The target was the small CPxCG-related zinc finger protein from Halobacteria: MACSACSEPTIAFLIPEEYREYAPVDTPAATLCTRCLTVDPEPDAVLEDPDFSRVSDAVPTSTHAAVPLALALDLASSLATNRAAIEDLLEAVERAGTDPLLAMDRLLADPEIDPQIDLERRRHQLEQFLY

The starting antibody Fv, numbered sequentially along each chain, was: VH: QVQLTESGPGLVAPSQSLSITCTVSGFSLTDFDVHWVRQPPGKGLEWLVVISLAGSPDYNSALKSRLSISKDNSKSQVFLKMNSLQTDDTAMYYCARGELDDYWGQGTTLTVSS VL: DIELTQSPATLSVTPGDSVSLSCRASQSVRNYLHWYQQKSHESPRLLIKYATTLESGIPSRFSGSGSGTDFTLSINSVETEDFGMYFCQQSLSVPWTFGGGTKLEIK

Structure prediction before any mutation:
């Protein structure tokens, strides 16, 4: 399935029940864009385990860290509407053993990643608000 | 220095439309969300709308059918339009940046009167 | 929507008195609660951000406390320039919501 924002390839993943409220729509599955990190709803069944390395080596391999990180980055397009959700998701990333700010720094260093928003500025803003 | 400045028509007849502009300086609209808030004379503040850094709006549900918001990042301007004005839309209208520090404009008065 | 209820509606005091203003939220706003002062014909002025953090340039006689649903703005030894309206605002979620305000007036 192609990314809704930039038309690049995506990977599909199941959203664990605990994180479904953070998806753009209430859907059991989503896609993550391999270039711009946009998260889109996936209406079809997801039958395979996701390979987040197809997006970037900066993305954690564990779904316990990768899924909340992907959702938080997508929601970061508006702090005003998503502040509580982003805070909860970044805390979940930390509980799963990943430093979310460090993961963002590694994504910024990846030349294959070209987010729709200015991730460097957003990463700085998240550090000021959340830590 | 961060500054927000509202400009609008001042006086408008009922049933007409409001267009007001927030001009910002000292920061980029690609980095911050901008909100509109109004205050009727002698009353409390009412939140109207936000436009995110990415350009996505989220409206006060009670007013959504009458509001639209847009921005021009290169001109550092945010535009608010409100249709079908009534006398109870008379208020001071503020734009505000609400993410790091408190920066509100000085406000612009709208009076809706025959 | 998260409702903010302020009390009292009016405080009449003499300069030098110490006062406390209350803001209660209908559900937890965590620490995303801010206090503003507004004088006649002026825009709101931020006093306290994130429940307890004093904004730069605000006198130390102002302080904030609380978290979750119950918040307090304290003014130690009120000065004549402190008379005016005080309101709380939550920024945890949109819509932003505001308290009805407390008027601090000279007795």
């Amino acid at each position: 399935m192609a990314c809704s924002a930039c038309s690049e390839p995506t990977i599909a993943f199941l959203i664990p029940e605990e994180y479904r409220e953070y998806a753009p729509v209430d859907t059991p599955a989503a896609t993550l864009c391999t270039r711009c990190l946009t998260v889109d709803p996936e209406p079809d069944a997801v039958l395979e385990d996701p390979d987040f390395s197809r997006v970037s080596d900066a993305v954690p391999t564990s779904t316990h860290a990768a899924v909340p990180l992907a959702l938080a980055l997508d929601l970061a397009s508006s702090l005003a509407t998503n502040r509580a959700a982003i805070e909860d998701l970044l805390e979940a990333v930390e509980r799963a053993g990943t430093d979310p700010l460090l993961a963002m720094d590694r994504l910024l260093a990846d030349p294959e990643i070209d987010p729709q928003i200015d991730l460097e500025r957003r990463r700085h803003q998240l550090e000021q608000f959340l830590y | 220095q961060v500054q927000l400045t509202e400009s609008g028509p001042g006086l408008v007849a009922p049933s007409q439309s409001l267009s007001i502009t927030c001009t910002v300086s000292g920061f980029s609209l690609t980095d911050f969300d901008v909100h509109w808030v109004r205050q009727p004379p002698g009353k409390g503040l009412e939140w109207l709308v936000v436009i995110s850094l990415a350009g996505s709006p989220d409206y006060n549900s009670a007013l959504k059918s009458r509001l639209s918001i847009s921005k021009d990042n290169s001109k550092s301007q945010v535009f608010l339009k409100m249709n079908s004005l009534q006398t109870d839309d008379t208020a001071m209208y503020y734009c505000a940046r609400g993410e790091l520090d408190d920066y509100w404009g000085q406000g612009t008065t709208l009076t809706v009167s025959s | 929507d998260i409702e903010l209820t302020q009390s009292p509606a009016t405080l009449s005091v003499t300069p030098g008195d110490s006062v406390s203003l209350s803001c209660r939220a209908s559900q937890s706003v965590r620490n995303y609660l801010h206090w503003y002062q507004q004088k006649s014909h002026e825009s709101p002025r931020l006093l306290i951000k994130y429940a307890t953090t004093l904004e730069s340039g605000i006198p130390s006689r102002f302080s904030g406390s609380g978290s979750g649903t119950d918040f307090t703005l304290s003014i130690n030894s009120v000065e004549t320039e402190d008379f005016g309206m005080y309101f709380c605002q939550q920024s945890l979620s949109v819509p932003w919501t505001f308290g009805g305000g407390t008027k601090l007036e000279i007795k």

All structures and binding effects described here, however plausible, were computed rather than measured.

The first mutant carried VH Leu100→Pro in CDR-H3. The starting design could not be placed reliably on the target, so the leucine had no assignable contacts. The replacement increased the predicted affinity, and the mutant became the template. The proline only grazed target Gln128, too little contact to explain the gain.

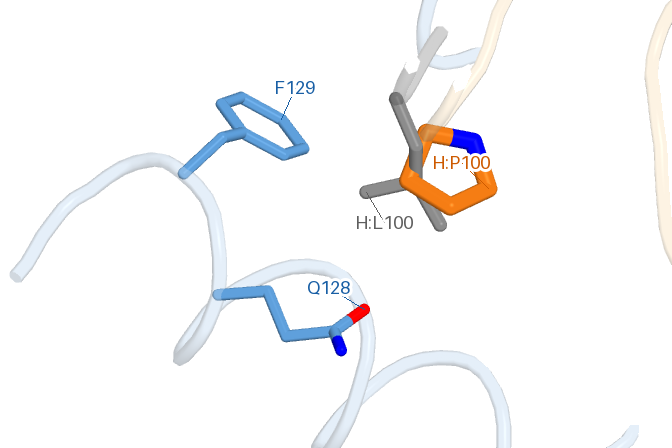
VH Leu100→Pro is shown near target Gln128 and Phe129, with the old side chain gray, the new one orange and target residues blue. Each close-up shows one of several predicted models, with close polar atoms joined by dashes; the description keeps to bonds found in a majority of the models.

VL Arg30→Glu altered a CDR-L1 arginine that lay against target Ala84 and formed salt bridges with Glu87 and Asp88. It was predicted to be highly unfavorable for binding and was not kept. No reliable binding mode emerged, probably because a negative charge now faced two acidic side chains.

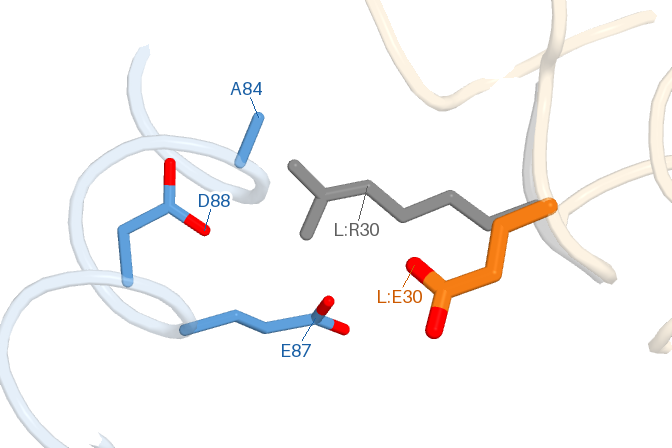
VL Arg30→Glu is superimposed on the template's pose, beside target Ala84, Glu87 and Asp88.

VH Asp33→Glu lengthened a CDR-H1 residue that touched target Ala80 and hydrogen-bonded to its backbone. Following this replacement, the target was expected to be bound far better, and the mutant became the template. The glutamate lay along target Ser78 and Leu79 and hydrogen-bonded to the backbone of Leu79 and Ala80. In addition, VH Val50 met target Ala80, and VH Asp58 gained a hydrogen bond to target Thr81. The extra methylene probably brought the carboxylate within better reach of the backbone amides exposed at the start of a target helix.

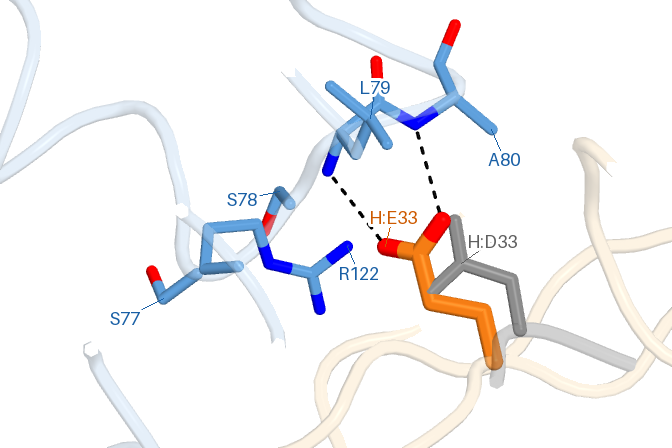
VH Asp33→Glu is shown with target Ser77 to Ala80 and Arg122.

VH Phe32→Tyr in CDR-H1 was combined with VH Glu99→Met in CDR-H3. The phenylalanine had rested against target Arg121, and the glutamate had formed a salt bridge with target Arg83. The pair sharply decreased the predicted affinity and was dropped. The tyrosine only brushed target Gln125, while the methionine contacted target Ala80. Despite some new contacts elsewhere, VH Glu33, Val50 and Leu53 lost their packing against target Leu79, Ala80 and Ile117, respectively. The loss could not be assigned to either replacement alone.

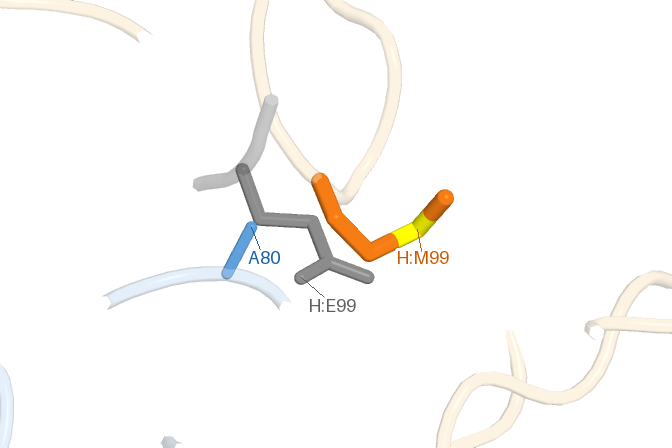
VH Glu99→Met is shown beside target Ala80, with the template superimposed on the mutant's pose.

VH Glu33→Thr replaced the glutamate that contacted target Ser78 and Leu79 and bonded to the backbone of Leu79 and Ala80. It was computed to be strongly unfavorable for binding, so glutamate stayed. The mutant had no dependable placement, consistent with a short, neutral side chain failing to reach those backbone amides.

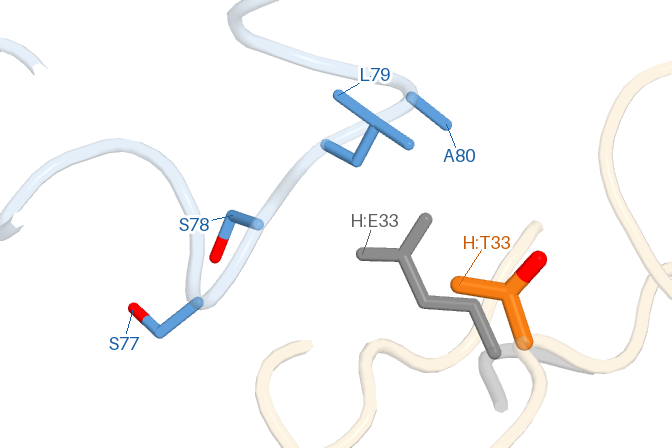
VH Glu33→Thr is overlaid on the template's pose, with target Ser77 to Ala80.

VH Leu53→Lys changed a CDR-H2 residue that sat against target Ser77 and Ile117. After this replacement, the target was predicted to be bound far worse than by the template, which was retained. No well-defined complex was obtained. A positive charge was probably ill suited to a partly nonpolar site near target Arg122.

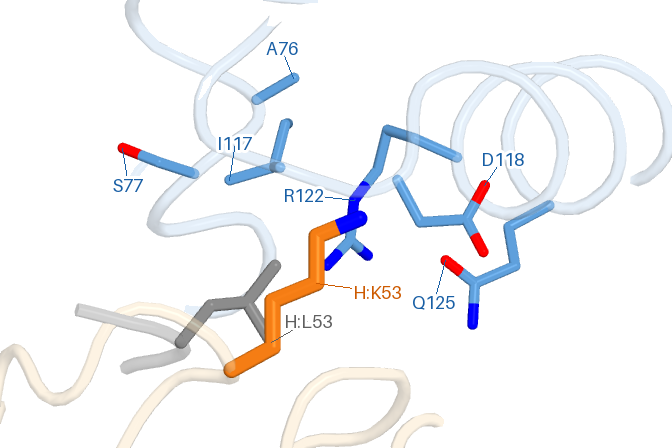
VH Leu53→Lys is overlaid on the template's pose, near target Ser77, Ile117, Asp118 and Arg122.

VL Tyr32→Val removed a CDR-L1 ring that contacted target Arg83, Glu87 and Phe129 and hydrogen-bonded to Glu87. The predicted affinity was essentially unaltered, and the template stood. The valine touched only target Arg83. VH Leu53 also lost contact with target Ser77, and the VL Ser91 backbone lost its hydrogen bond to target Arg83. Nonpolar contact with that arginine may have been enough at this position.

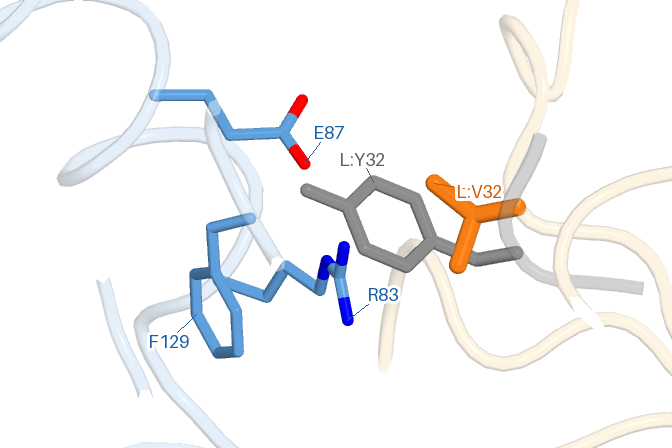
VL Tyr32→Val is shown with target Arg83, Glu87 and Phe129.

VH Asp58→Leu replaced the CDR-H2 residue that hydrogen-bonded to target Thr81. It was modelled as very unfavorable for binding and was discarded. The mutant could not be positioned with confidence. A leucine side chain cannot accept a hydrogen bond, which suggested that the threonine needed a polar partner here.

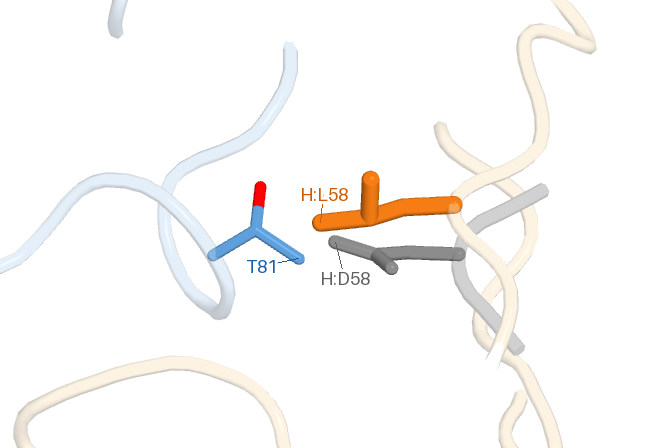
VH Asp58→Leu is shown beside target Thr81.

VL Arg30→Tyr was paired with VL Ser91→Gln in CDR-L3. The arginine had engaged target Ala84, Glu87 and Asp88, and the serine backbone had hydrogen-bonded to target Arg83. With both replacements, the target was expected to be bound much worse than by the template, and neither was kept. The binding mode became uncertain. Loss of the arginine's salt bridges was a plausible cause, as with VL Arg30→Glu, although the glutamine could also have contributed.

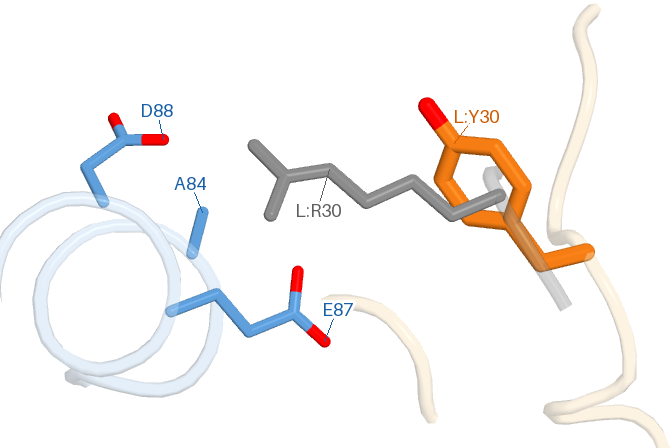
VL Arg30→Tyr is shown with target Ala84, Glu87 and Asp88.

VH Ala54→Ile enlarged a CDR-H2 residue that had no consistent contact with the target. The replacement raised the computed affinity, and the mutant became the template. The isoleucine reached target Ser77, so the gain probably came from added packing beside VH Leu53.

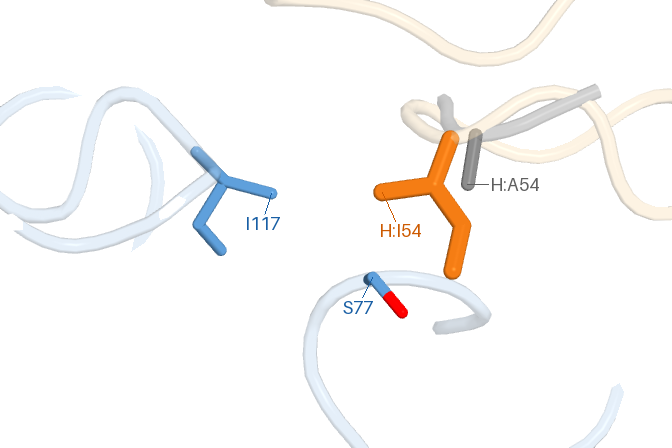
VH Ala54→Ile is shown with target Ser77 and Ile117.

VH Phe32→Leu replaced a ring that, in this template, only skimmed target Arg122 and Gln125. It was predicted to be unfavorable for binding and was not adopted. The leucine made the same marginal contacts. VH Glu33 gained a salt bridge with target Arg122 but lost its packing against target Ser78, and VH Val50 parted from target Ala80. The ring may therefore have helped position neighbouring residues.

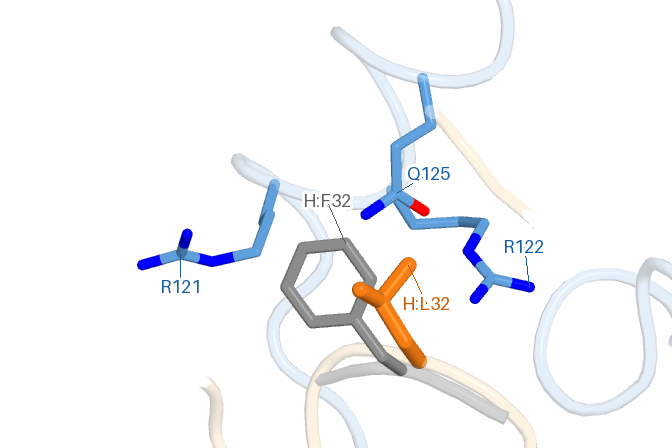
VH Phe32→Leu is shown with target Arg121, Arg122 and Gln125.

VH Glu99→Phe removed the carboxylate paired with target Arg83. Following this replacement, the target was expected to be bound about as well as by the template, which was kept. The phenylalanine made only glancing contact with target Ala80. Among other shifts, VH Glu33 gained a salt bridge with target Arg122, while VH Asp58 lost its bond to target Thr81. The gains and losses may have offset each other.

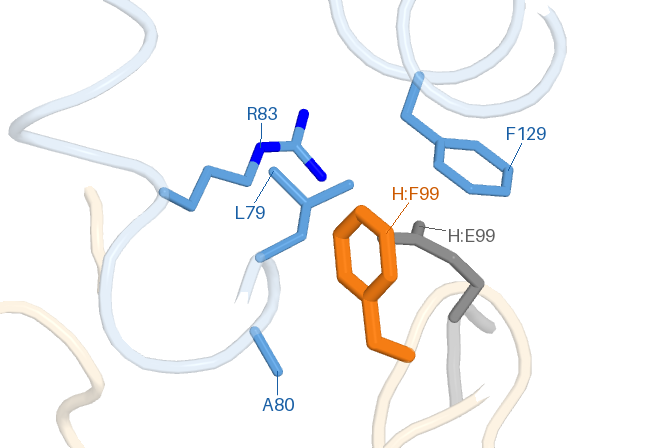
VH Glu99→Phe is shown with target Leu79, Ala80, Arg83 and Phe129.

VH Phe32→Tyr was next combined with VH Pro100→Phe. The old phenylalanine had lightly touched target Arg122 and Gln125, and the proline had no persistent contact. Together the replacements increased the predicted affinity, and both entered the template. VH Tyr32 settled against target Gln125, and VH Phe100 lay among target Leu79, Arg122, Gln125 and Phe129. VH Glu33 added packing against target Ala80 and a salt bridge with target Arg122, while VH Glu99 exchanged its salt bridge with target Arg83 for a backbone hydrogen bond. Burial of the new CDR-H3 ring was a likely contributor, but neither replacement was tested alone.

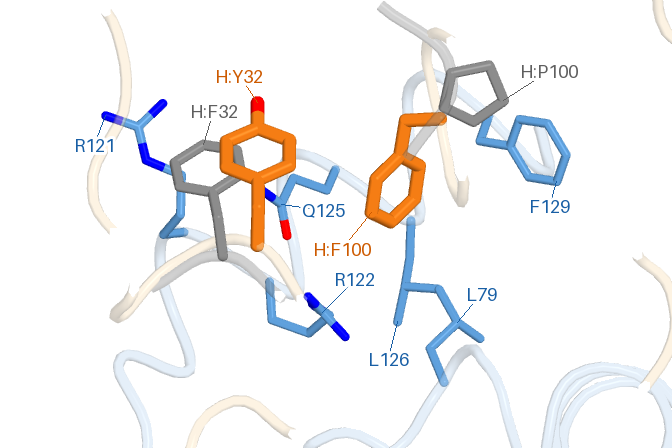
VH Pro100→Phe and VH Phe32→Tyr are shown with target Leu79, Arg122, Gln125 and Phe129.

VH Leu53→Asn changed a residue that now contacted target Ser77, Ile117 and Arg122 and shared a backbone-to-backbone hydrogen bond with Ser77. It was computed to be highly unfavorable for binding, and leucine was retained. The asparagine offered only a hydrogen bond to target Arg122, and the VH Asp31 backbone lost its bonds to target Arg122 and Gln125. The polar contact apparently could not make up for the leucine's nonpolar fit.

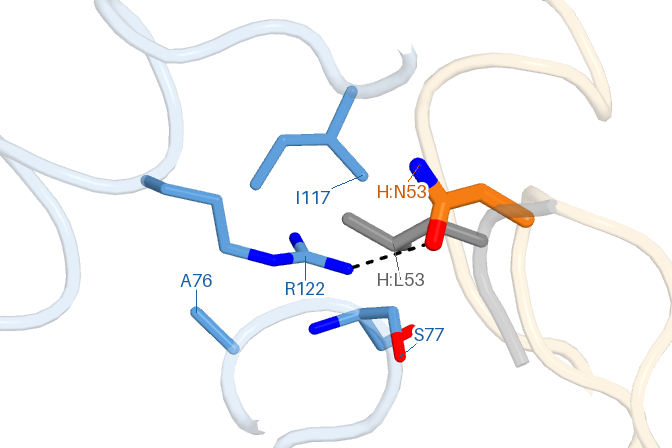
VH Leu53→Asn is shown with target Ala76, Ser77, Ile117 and Arg122.

VH Leu53→Tyr put a ring in place of the same leucine, between target Ser77, Ile117 and Arg122. The target was then predicted to be bound far worse than by the template, which stayed unchanged. The tyrosine contacted target Ser77, Ser78, Leu79 and Arg122, but the Ile117 contact and the backbone bond were gone. VH Glu33 also lost its packing against target Leu79 and its salt bridge with target Arg122, suggesting that the ring crowded it.

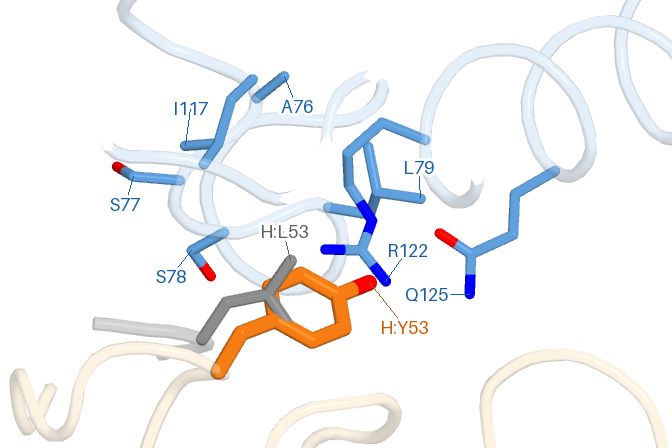
VH Leu53→Tyr is shown with target Ser77 to Leu79, Ile117 and Arg122.

VL Tyr32→Asn replaced the tyrosine lying against target Arg83, Glu87 and Phe129. It lowered the predicted affinity and was not carried forward. The asparagine touched target Arg83 and hydrogen-bonded to it and to Glu87, but backbone bonds from VH Asp31 to target Arg122 and from VH Glu99 to target Arg83 disappeared. Since valine had been tolerated in an earlier template, nonpolar surface probably mattered more here than hydrogen bonding.

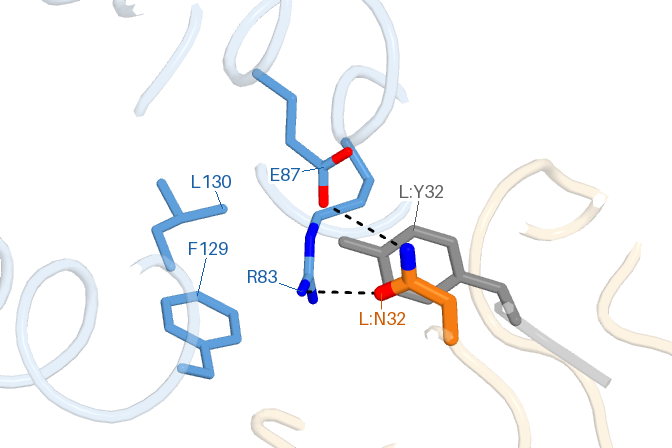
VL Tyr32→Asn is shown with target Arg83, Glu87, Phe129 and Leu130.

The best design carried VH Phe32→Tyr, Asp33→Glu, Ala54→Ile and Leu100→Phe, the last by way of proline. It had a confidently modelled interface and was predicted to bind far better than the starting Fv.

Its sequence was: VH: QVQLTESGPGLVAPSQSLSITCTVSGFSLTDYEVHWVRQPPGKGLEWLVVISLIGSPDYNSALKSRLSISKDNSKSQVFLKMNSLQTDDTAMYYCARGEFDDYWGQGTTLTVSS VL: DIELTQSPATLSVTPGDSVSLSCRASQSVRNYLHWYQQKSHESPRLLIKYATTLESGIPSRFSGSGSGTDFTLSINSVETEDFGMYFCQQSLSVPWTFGGGTKLEIK

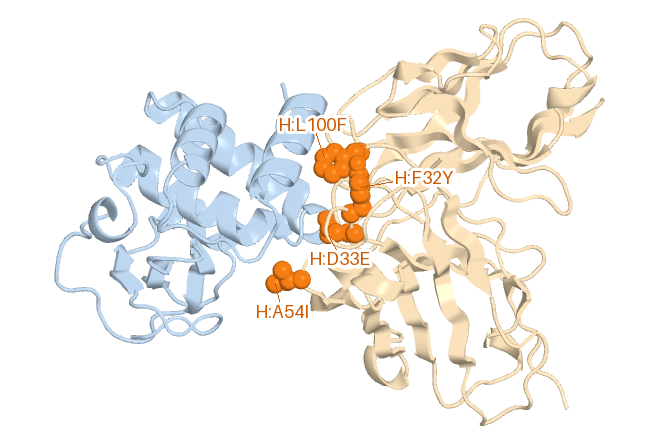
The whole final complex is shown with the target pale blue, the binder pale orange and side chains that differ from the start as orange spheres.

Overall, the predictions favored a binder that gripped the target from Ser77 to Thr81, with glutamate at VH 33 reaching the backbone of target Leu79 and Ala80 and aspartate at VH 58 facing target Thr81. They favored leucine at VH 53 and isoleucine at VH 54 for aliphatic packing around target Ser77 and Ile117. Phenylalanine at VH 100 and tyrosine at VH 32 were favored as a pair, covering target Leu79 and the helix bearing Gln125 and Phe129. On VL, the preferences were arginine at position 30, opposite target Glu87 and Asp88, and a side chain with nonpolar surface at position 32, against target Arg83. The salt bridge from VH 99 appeared dispensable. The predictions disfavored an acid at VL 30, shorter side chains at VH 33, lysine, asparagine or tyrosine at VH 53, leucine at VH 32 or VH 58, asparagine at VL 32, and methionine at VH 99 combined with tyrosine at VH 32.